# Changing a minibinder against RadC

The target is the DNA repair protein RadC from Erysipelotrichaceae, or possibly one domain of it.

Target sequence: MAMIKDLPAAEKPREKGLQFGMRALSTPELLAILIRTGTKGRSAVDTAGDLLKKAGSVAGVSAMSVPELTRISGIGKVKALEIVAAMELSRRVALERVSQGSILDTPERLFHWLQKEIGSSMQENFLVVYLDAGLHLISYRVLFTGSLNDARVYPREVFKEALLANSSAFMMVHNHPSGSLVPSGADLSLTKLMCETSRMMGVAVIDHIIVTANGYYSFAAEGLLKDAMDETCA

Starting binder sequence: SDDEIMKLLNALEKIVDALEKRKKKAGDDDDEELEKIKDALKFIQMILLELEDEIKEIKDEKERKKLEKKLKKVAKKILEIKK

Here is the predicted structure of the unmutated complex.
């Protein structure tokens, strides 16, 4: 019987995973399974190490595009697609778990999914989750990418999509690439504006969430949504 | 799409109808409520302007005219409320 140490480099992560289960593998070894093969003089594990060093973390890998991945020596278009596909499947599992009930029943599932959607992005993204009357997810959209330059445009786009989705409520979400969970003045102003507009348009604002790779901040949980909602609360 | 525009126009008409009812319930001296209604109608008018531009680009004359008629109906309701 061959010991794992005696296998070719490409076979070691696969055989280790088969023998001891996937949880026994290091992160580079898991990625090496997706990468499958190395290049001349560098194993798939070496290439996975280069990827993790560039990305900074597994969460960083999940945020990388195909073009960004192919810049790493040993990762061509096919290997990059396989990595992105694996991360997409993980994101869809998280979304399915959110979709099994009301978003308020298991807030940890919601935040886990939102972190996978935009938490590790290097740009600010503004995402809206559209909800039915039972607070079940209908759809979601990333409406804006980049800085908040014209706050007046955000309400029109959010409410047009809410009306198209036939939604009763929505949740606003954005990420801070810096990793800060502290709301900015612009975040506070946008929240107030959206709550005021929602009262007039008949579509409720449930929350405003800031996500990062490692955490989240909820305006509702911290009481800041209530301060704005004296005039929007149902 | 043409169906999405009609769906938006129908939804906006319902909101305008609700705002008309709110204005009728408000007293002439309820300045805060009347200002909120005015702001909401202005917000809806901006959406209608954006939809008008989209409608102008529709190649199918029959669909374009159908949507233009609906948009004008909603716009007319807004103008009547503002008077």
């Amino acid at each position: 019987m061959a010991m794992i140490k005696d296998l070719p480099a490409a076979e070691k992560p696969r055989e280790k995973g088969l023998q001891f289960g996937m949880r026994a593998l290091s992160t580079p070894e898991l990625l090496a399974i997706l990468i499958r093969t190395g290049t001349k003089g560098r194993s798939a594990v070496d290439t996975a190490g280069d990827l993790l060093k560039k990305a900074g973390s597994v969460a960083g890998v999940s945020a990388m595009s195909v073009p960004e991945l192919t810049r790493i020596s040993g990762i061509g278009k096919v290997k990059a697609l396989e990595i992105v596909a694996a991360m997409e499947l993980s994101r869809r599992v998280a979304l399915e778990r959110v979709s099994q009930g009301s978003i308020l029943d298991t807030p940890e599932r919601l935040f886990h999914w939102l972190q996978k959607e935009i938490g590790s992005s290097m740009q600010e993204n503004f995402l809206v989750v559209y909800l039915d009357a039972g607070l079940h997810l209908i759809s979601y959209r990333v409406l804006f990418t980049g800085s908040l330059n014209d706050a007046r445009v955000y309400p029109r786009e959010v409410f047009k999509e809410a009306l198209l989705a036939n939604s009763s409520a929505f949740m606003m979400v954005h990420n801070h690439p810096s990793g800060s969970l502290v709301p900015s003045g612009a975040d506070l102003s946008l929240t107030k504006l959206m709550c005021e507009t929602s009262r007039m348009m008949g579509v409720a604002v449930i929350d405003h969430i800031i996500v990062t790779a490692n955490g989240y901040y909820s305006f509702a949980a911290e009481g800041l949504l209530k301060d704005a909602m004296d005039e929007t609360c149902a | 799409s043409d169906d999405e525009i009609m769906k938006l126009l129908n939804a906006l008409e319902k909101i305008v109808d609700a705002l008309e009812k709110r204005k009728k319930k408000a007293g002439d001296d309820d300045d805060e409520e009347l200002e909120k209604i005015k702001d909401a109608l202005k917000f809806i008018q901006m959406i209608l302007l954006e939809l008008e531009d989209e409608i102008k680009e529709i190649k199918d004359e029959k669909e374009r005219k159908k949507l233009e008629k609906k948009l004008k109906k909603v716009a007319k309701k807004i103008l009547e409320i503002k008077k």

All structures and binding outcomes here are computed predictions, not laboratory measurements.

## 1. E4I

Q: Is the E4I mutant predicted to bind more tightly or more loosely than the starting binder, our first reference?

A: Far more loosely. In the binder's first helix, E4 rests against target L164. Isoleucine looks like a natural partner for leucine, yet the mutant cannot be placed reliably on the target. The original contact does not explain this.

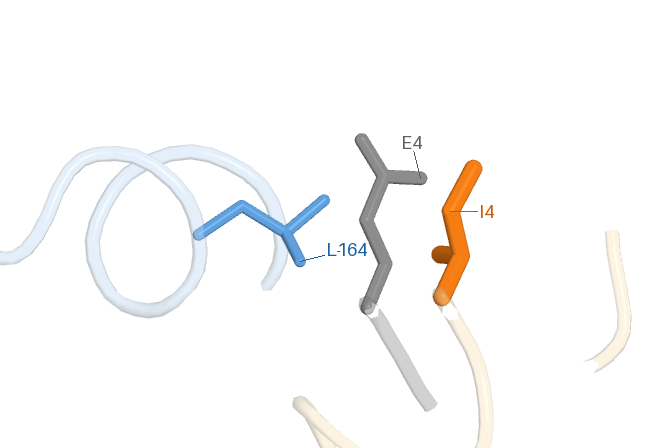
E4I beside target L164, with the old side chain gray, the new one orange and the target's residues blue. Only one of the repeated predictions is pictured each time, with dashes for its possible hydrogen bonds; the text counts only contacts that most of the models share.

## 2. I15W

Q: What effect does I15W have on predicted affinity?

A: Predicted affinity falls steeply. Binder I15 makes a nonpolar contact with target L163, and with tryptophan there, no convincing complex emerges. The large ring system may not fit the space that isoleucine fills.

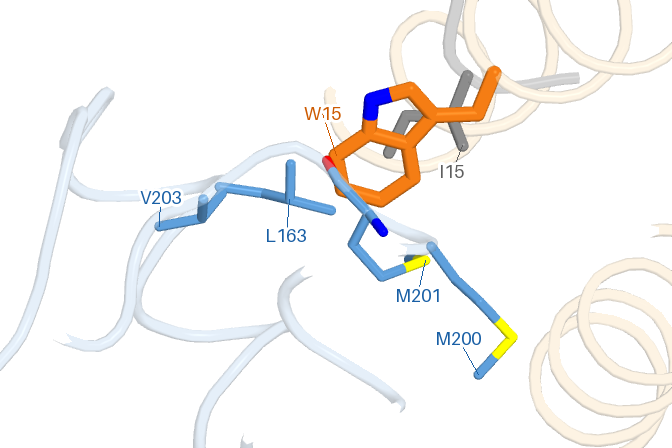
I15W with target L163, M200, M201 and V203.

## 3. L12Y

Q: Is modelled binding diminished in the L12Y mutant?

A: Yes, greatly. Binder L12 also leans on target L163, and the mutant has no dependable bound position. Tyrosine's extra length and polar hydroxyl may suit this greasy patch poorly.

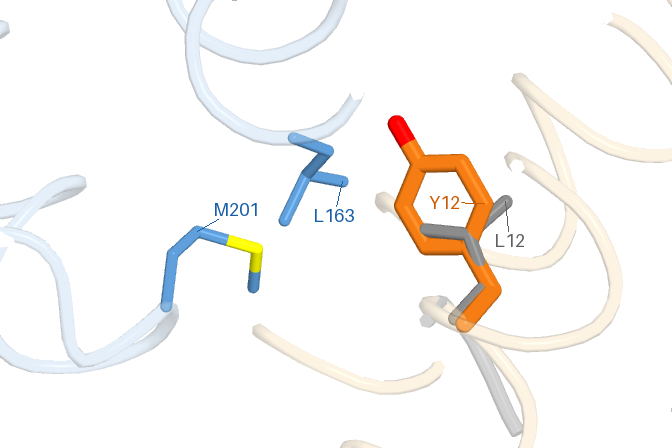
L12Y with target L163 and M201.

## 4. L8I, L12Q, K36R

Q: Do L8I, L12Q and K36R together sacrifice predicted binding strength?

A: Yes, a great deal. Binder L8 lies against target K160, L163 and L164, while L12 meets target L163. On the binder's second helix, K36 sits near the like charge of target R199, a mismatch arginine would preserve. The mutant's placement is uncertain. Making position 12 polar is a plausible cause, but the three changes cannot be separated.

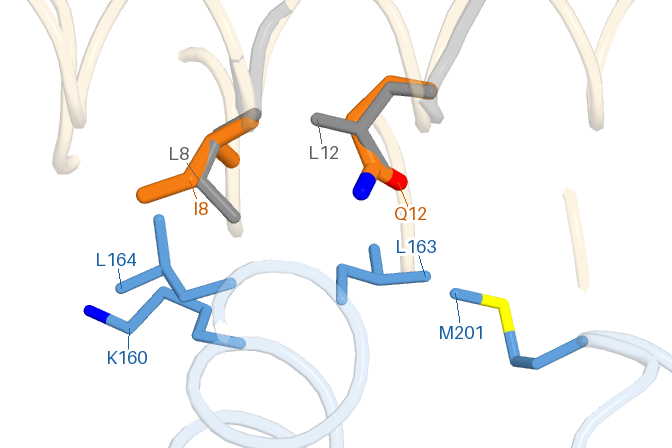
L8I and L12Q overlaid on the reference pose, with target K160, L163, L164 and M201.

## 5. K7H, I15G, I44M

Q: How does the combination of K7H, I15G and I44M rate for expected binding?

A: Very harmful, most likely, so the starting binder remains the reference. Its K7 touches target L164 and hydrogen-bonds to that residue's backbone, while I15 and I44 meet target L163 and M201 respectively. The mutant gives no trustworthy arrangement to inspect. Glycine removes a nonpolar side chain and tends to loosen helices, though any of the changes could contribute.

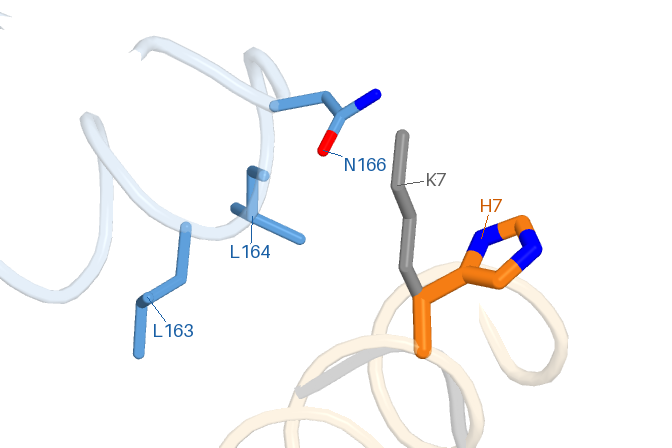
K7H overlaid on the reference pose, with target L163, L164 and N166.

## 6. F43V

Q: Is the F43V mutant predicted to bind more tightly or more loosely than the reference?

A: More tightly, and it becomes the reference. Binder F43 touches target P155, R156, F159, T197 and M201, whereas valine keeps only P155. Elsewhere, binder L19 now reaches target M200, and binder E33 forms a salt bridge with target R199. The smaller side chain may let the helices settle more favorably. There are apparent costs too: binder R22 approaches the like charge of target R199, and binder E50 stops packing against target R156, though their salt bridge remains.

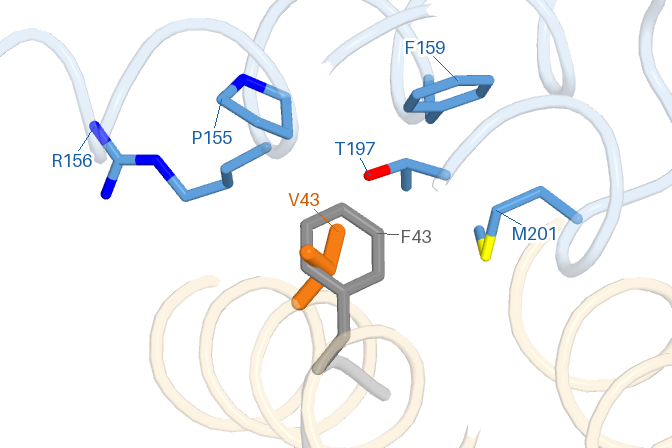
F43V with target P155, R156, F159, T197 and M201.

## 7. K7F, L8M, A11E

Q: How do K7F, L8M and A11E together affect computed affinity?

A: Computed affinity decreases. Binder F7 touches target N166 but gives up lysine's hydrogen bond to target L164. M8 keeps leucine's partners, while E11 only grazes target L163, where alanine sat snugly. Binder I15 also loses target L163, and binder I47 loses target R156. A poorer fit around the target's leucines may be responsible, but no single change can be blamed.

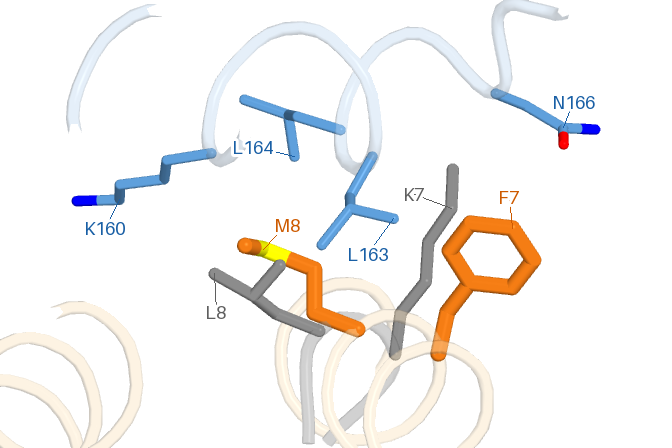
L8M and K7F with target K160, L163, L164 and N166.

## 8. K7R

Q: Is predicted binding diminished in the K7R mutant?

A: No, it is about the same, and the reference stays. Binder R7 hydrogen-bonds to the backbone of target L163 as well as L164. However, lysine's packing against L164 disappears, and binder A11 loses its packing against L163. The gain and losses may cancel.

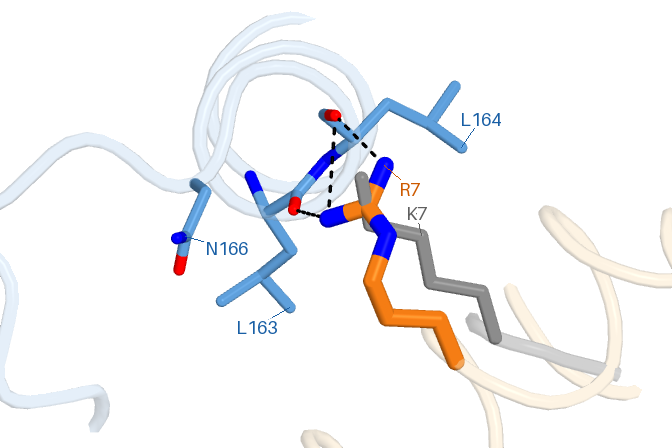
K7R with target L163, L164 and N166.

## 9. E35R, D39Q, E50D

Q: Do E35R, D39Q and E50D together sacrifice modelled binding strength?

A: No, modelled strength improves, and all three join F43V in the new reference. Binder E35 and D39 had no consistent partners. Now R35 forms a salt bridge with target E196, and Q39 rests on target L193. The shorter D50 no longer packs against target K160, but keeps salt bridges to it and R156, and stays near the negative target E157. The new contacts plausibly help, though none of the changes is tested alone.

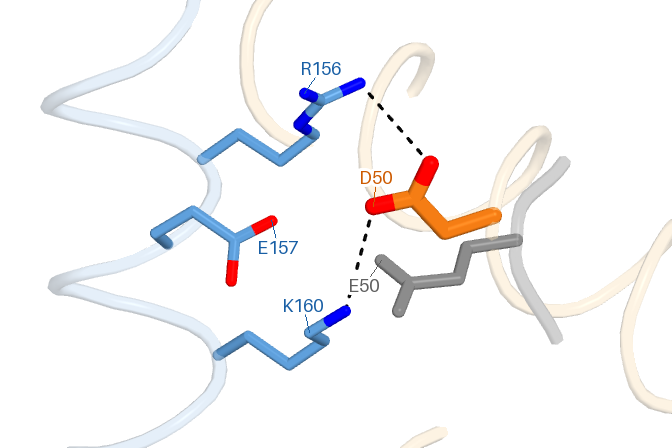
E50D with target R156, E157 and K160.

## 10. V43F

Q: How does V43F rate as a change to expected binding?

A: Harmful, most likely, so valine stays. Phenylalanine regains target R156, F159, T197 and M201, but the salt bridges from binder E33 and R35 to target R199 and E196 vanish, as does binder K36's packing against E196. Together with mutant 6, this suggests that bulk at position 43 buys local contact at the expense of fit farther along the helix.

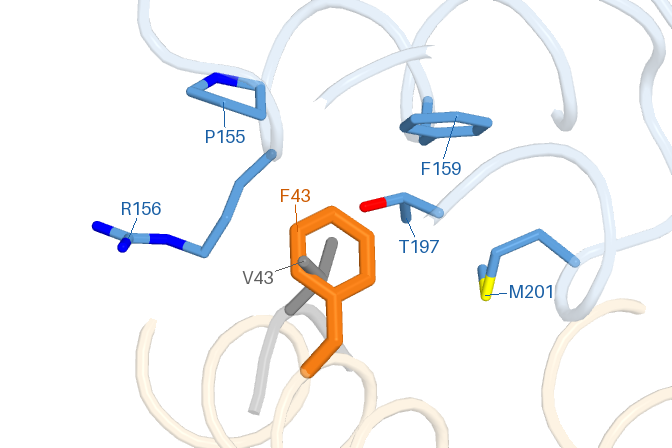
V43F with target P155, R156, F159, T197 and M201.

## 11. A18R

Q: Is the A18R mutant predicted to bind more tightly or more loosely than the reference?

A: Neither; it is predicted to bind about as well, and is not kept. Binder A18 has no stable target contact, while arginine reaches the backbone of target M201 with a hydrogen bond. Immobilizing a long, flexible side chain may offset that gain.

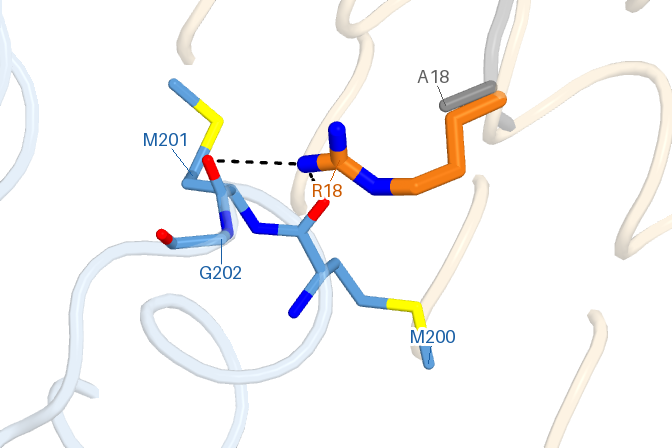
A18R with target M200, M201 and G202.

## 12. A11K

Q: What does A11K do to predicted affinity?

A: Nothing discernible, so alanine stays. Lysine trades packing against target L163 for hydrogen bonds to its backbone and to target N166, and binder I47 gains target F159. Meanwhile, target L164 loses its contact with binder E4 and its hydrogen bond from K7, and binder L8 leaves target K160. This looks like an even exchange.

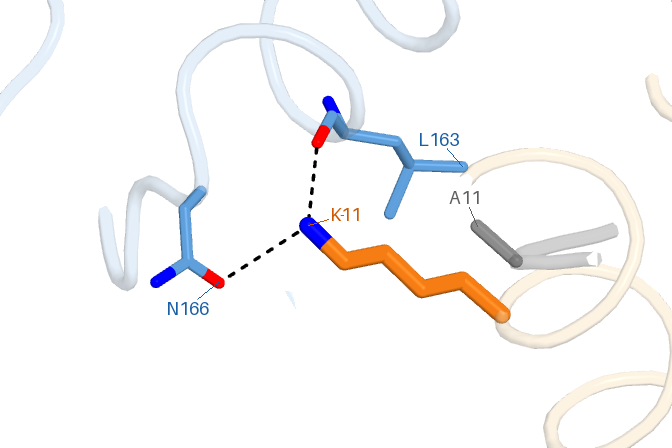
A11K with target L163 and N166.

## 13. K21A, E32K, K36V

Q: Is computed binding diminished in the mutant carrying K21A, E32K and K36V?

A: No, it is essentially unchanged, and the reference stands. Binder position 21 has no lasting target contact either way, and the new K32 merely brushes target E231. V36 lies against target E196 and M200 as lysine did, suggesting that this contact does not require a charge.

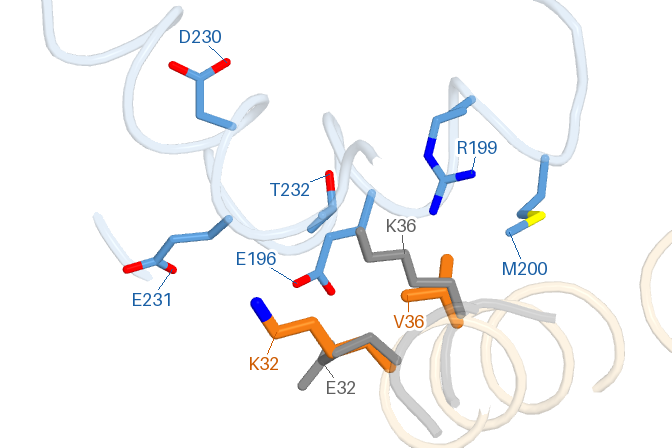
K36V and E32K with target residues including E196, R199, M200 and E231.

## 14. A11W

Q: Does A11W sacrifice predicted binding strength?

A: Yes, predicted strength drops, and the change is set aside. Tryptophan keeps alanine's contact with target L163 and adds target N166, so the contacts alone do not explain the loss. Since flexible lysine is tolerated here, rigid bulk may be the difficulty.

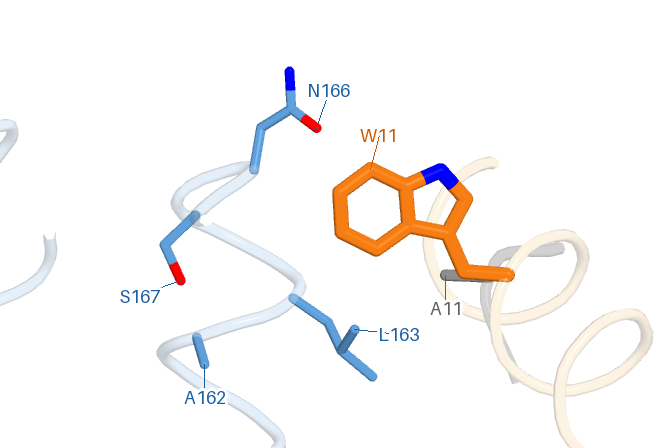
A11W with target A162, L163, N166 and S167.

## 15. I37V

Q: How does I37V rate for expected binding?

A: Neutral, most likely, and isoleucine is retained. Binder I37 sits against target M200, which the shorter valine scarcely reaches. This contact seems to matter little, perhaps because other binder residues also cover M200.

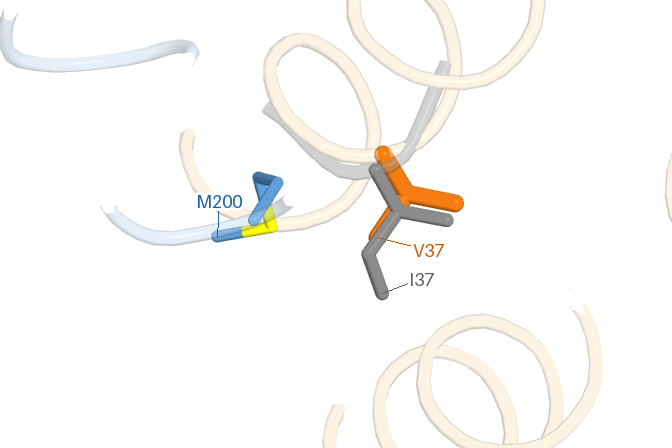
I37V with target M200.

## What the target wants from a binder

The best design is mutant 9, carrying E35R, D39Q, F43V and E50D. It has a confidently modelled interface and is predicted to bind far better than the starting binder.

Final binder sequence: SDDEIMKLLNALEKIVDALEKRKKKAGDDDDEELRKIKQALKVIQMILLDLEDEIKEIKDEKERKKLEKKLKKVAKKILEIKK

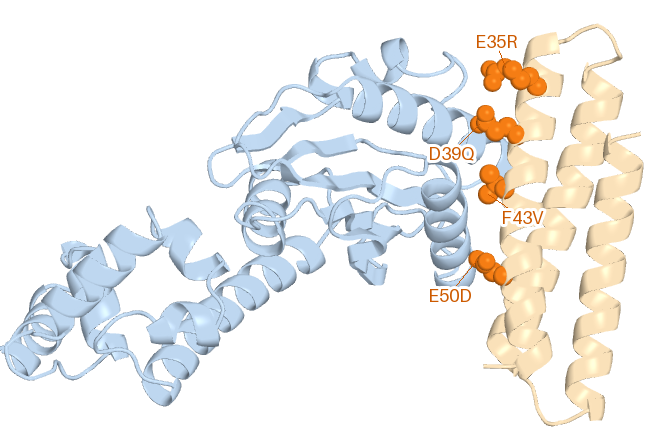
The final complex, with the target pale blue, the binder pale orange and side chains that differ from the start as orange spheres.

On the binder's first helix, the predictions favor aliphatic side chains against target L163 and L164: L8, L12 and I15, with a small A11 alongside. Position 7 suits lysine or arginine, which can hydrogen-bond to the target backbone. E4 is favored over isoleucine, for unclear reasons.

On the second helix, they favor a compact V43 against target P155, with nonpolar A40 and I44 meeting target M200 and M201. Complementary charges flank this center. Binder E33 and R35 pair with target R199 and E196 at one end, near Q39's contact with target L193, and binder D50 pairs with target R156 and K160 at the other.

The predictions argue against the aromatic side chains tried at binder positions 11, 12, 15 and 43. Glutamine at 12, glycine at 15 and glutamate at 11 are also suspect, though tested only alongside other changes. An added contact or hydrogen bond is not enough by itself to improve predicted binding, and must be weighed against what shifts elsewhere in the interface.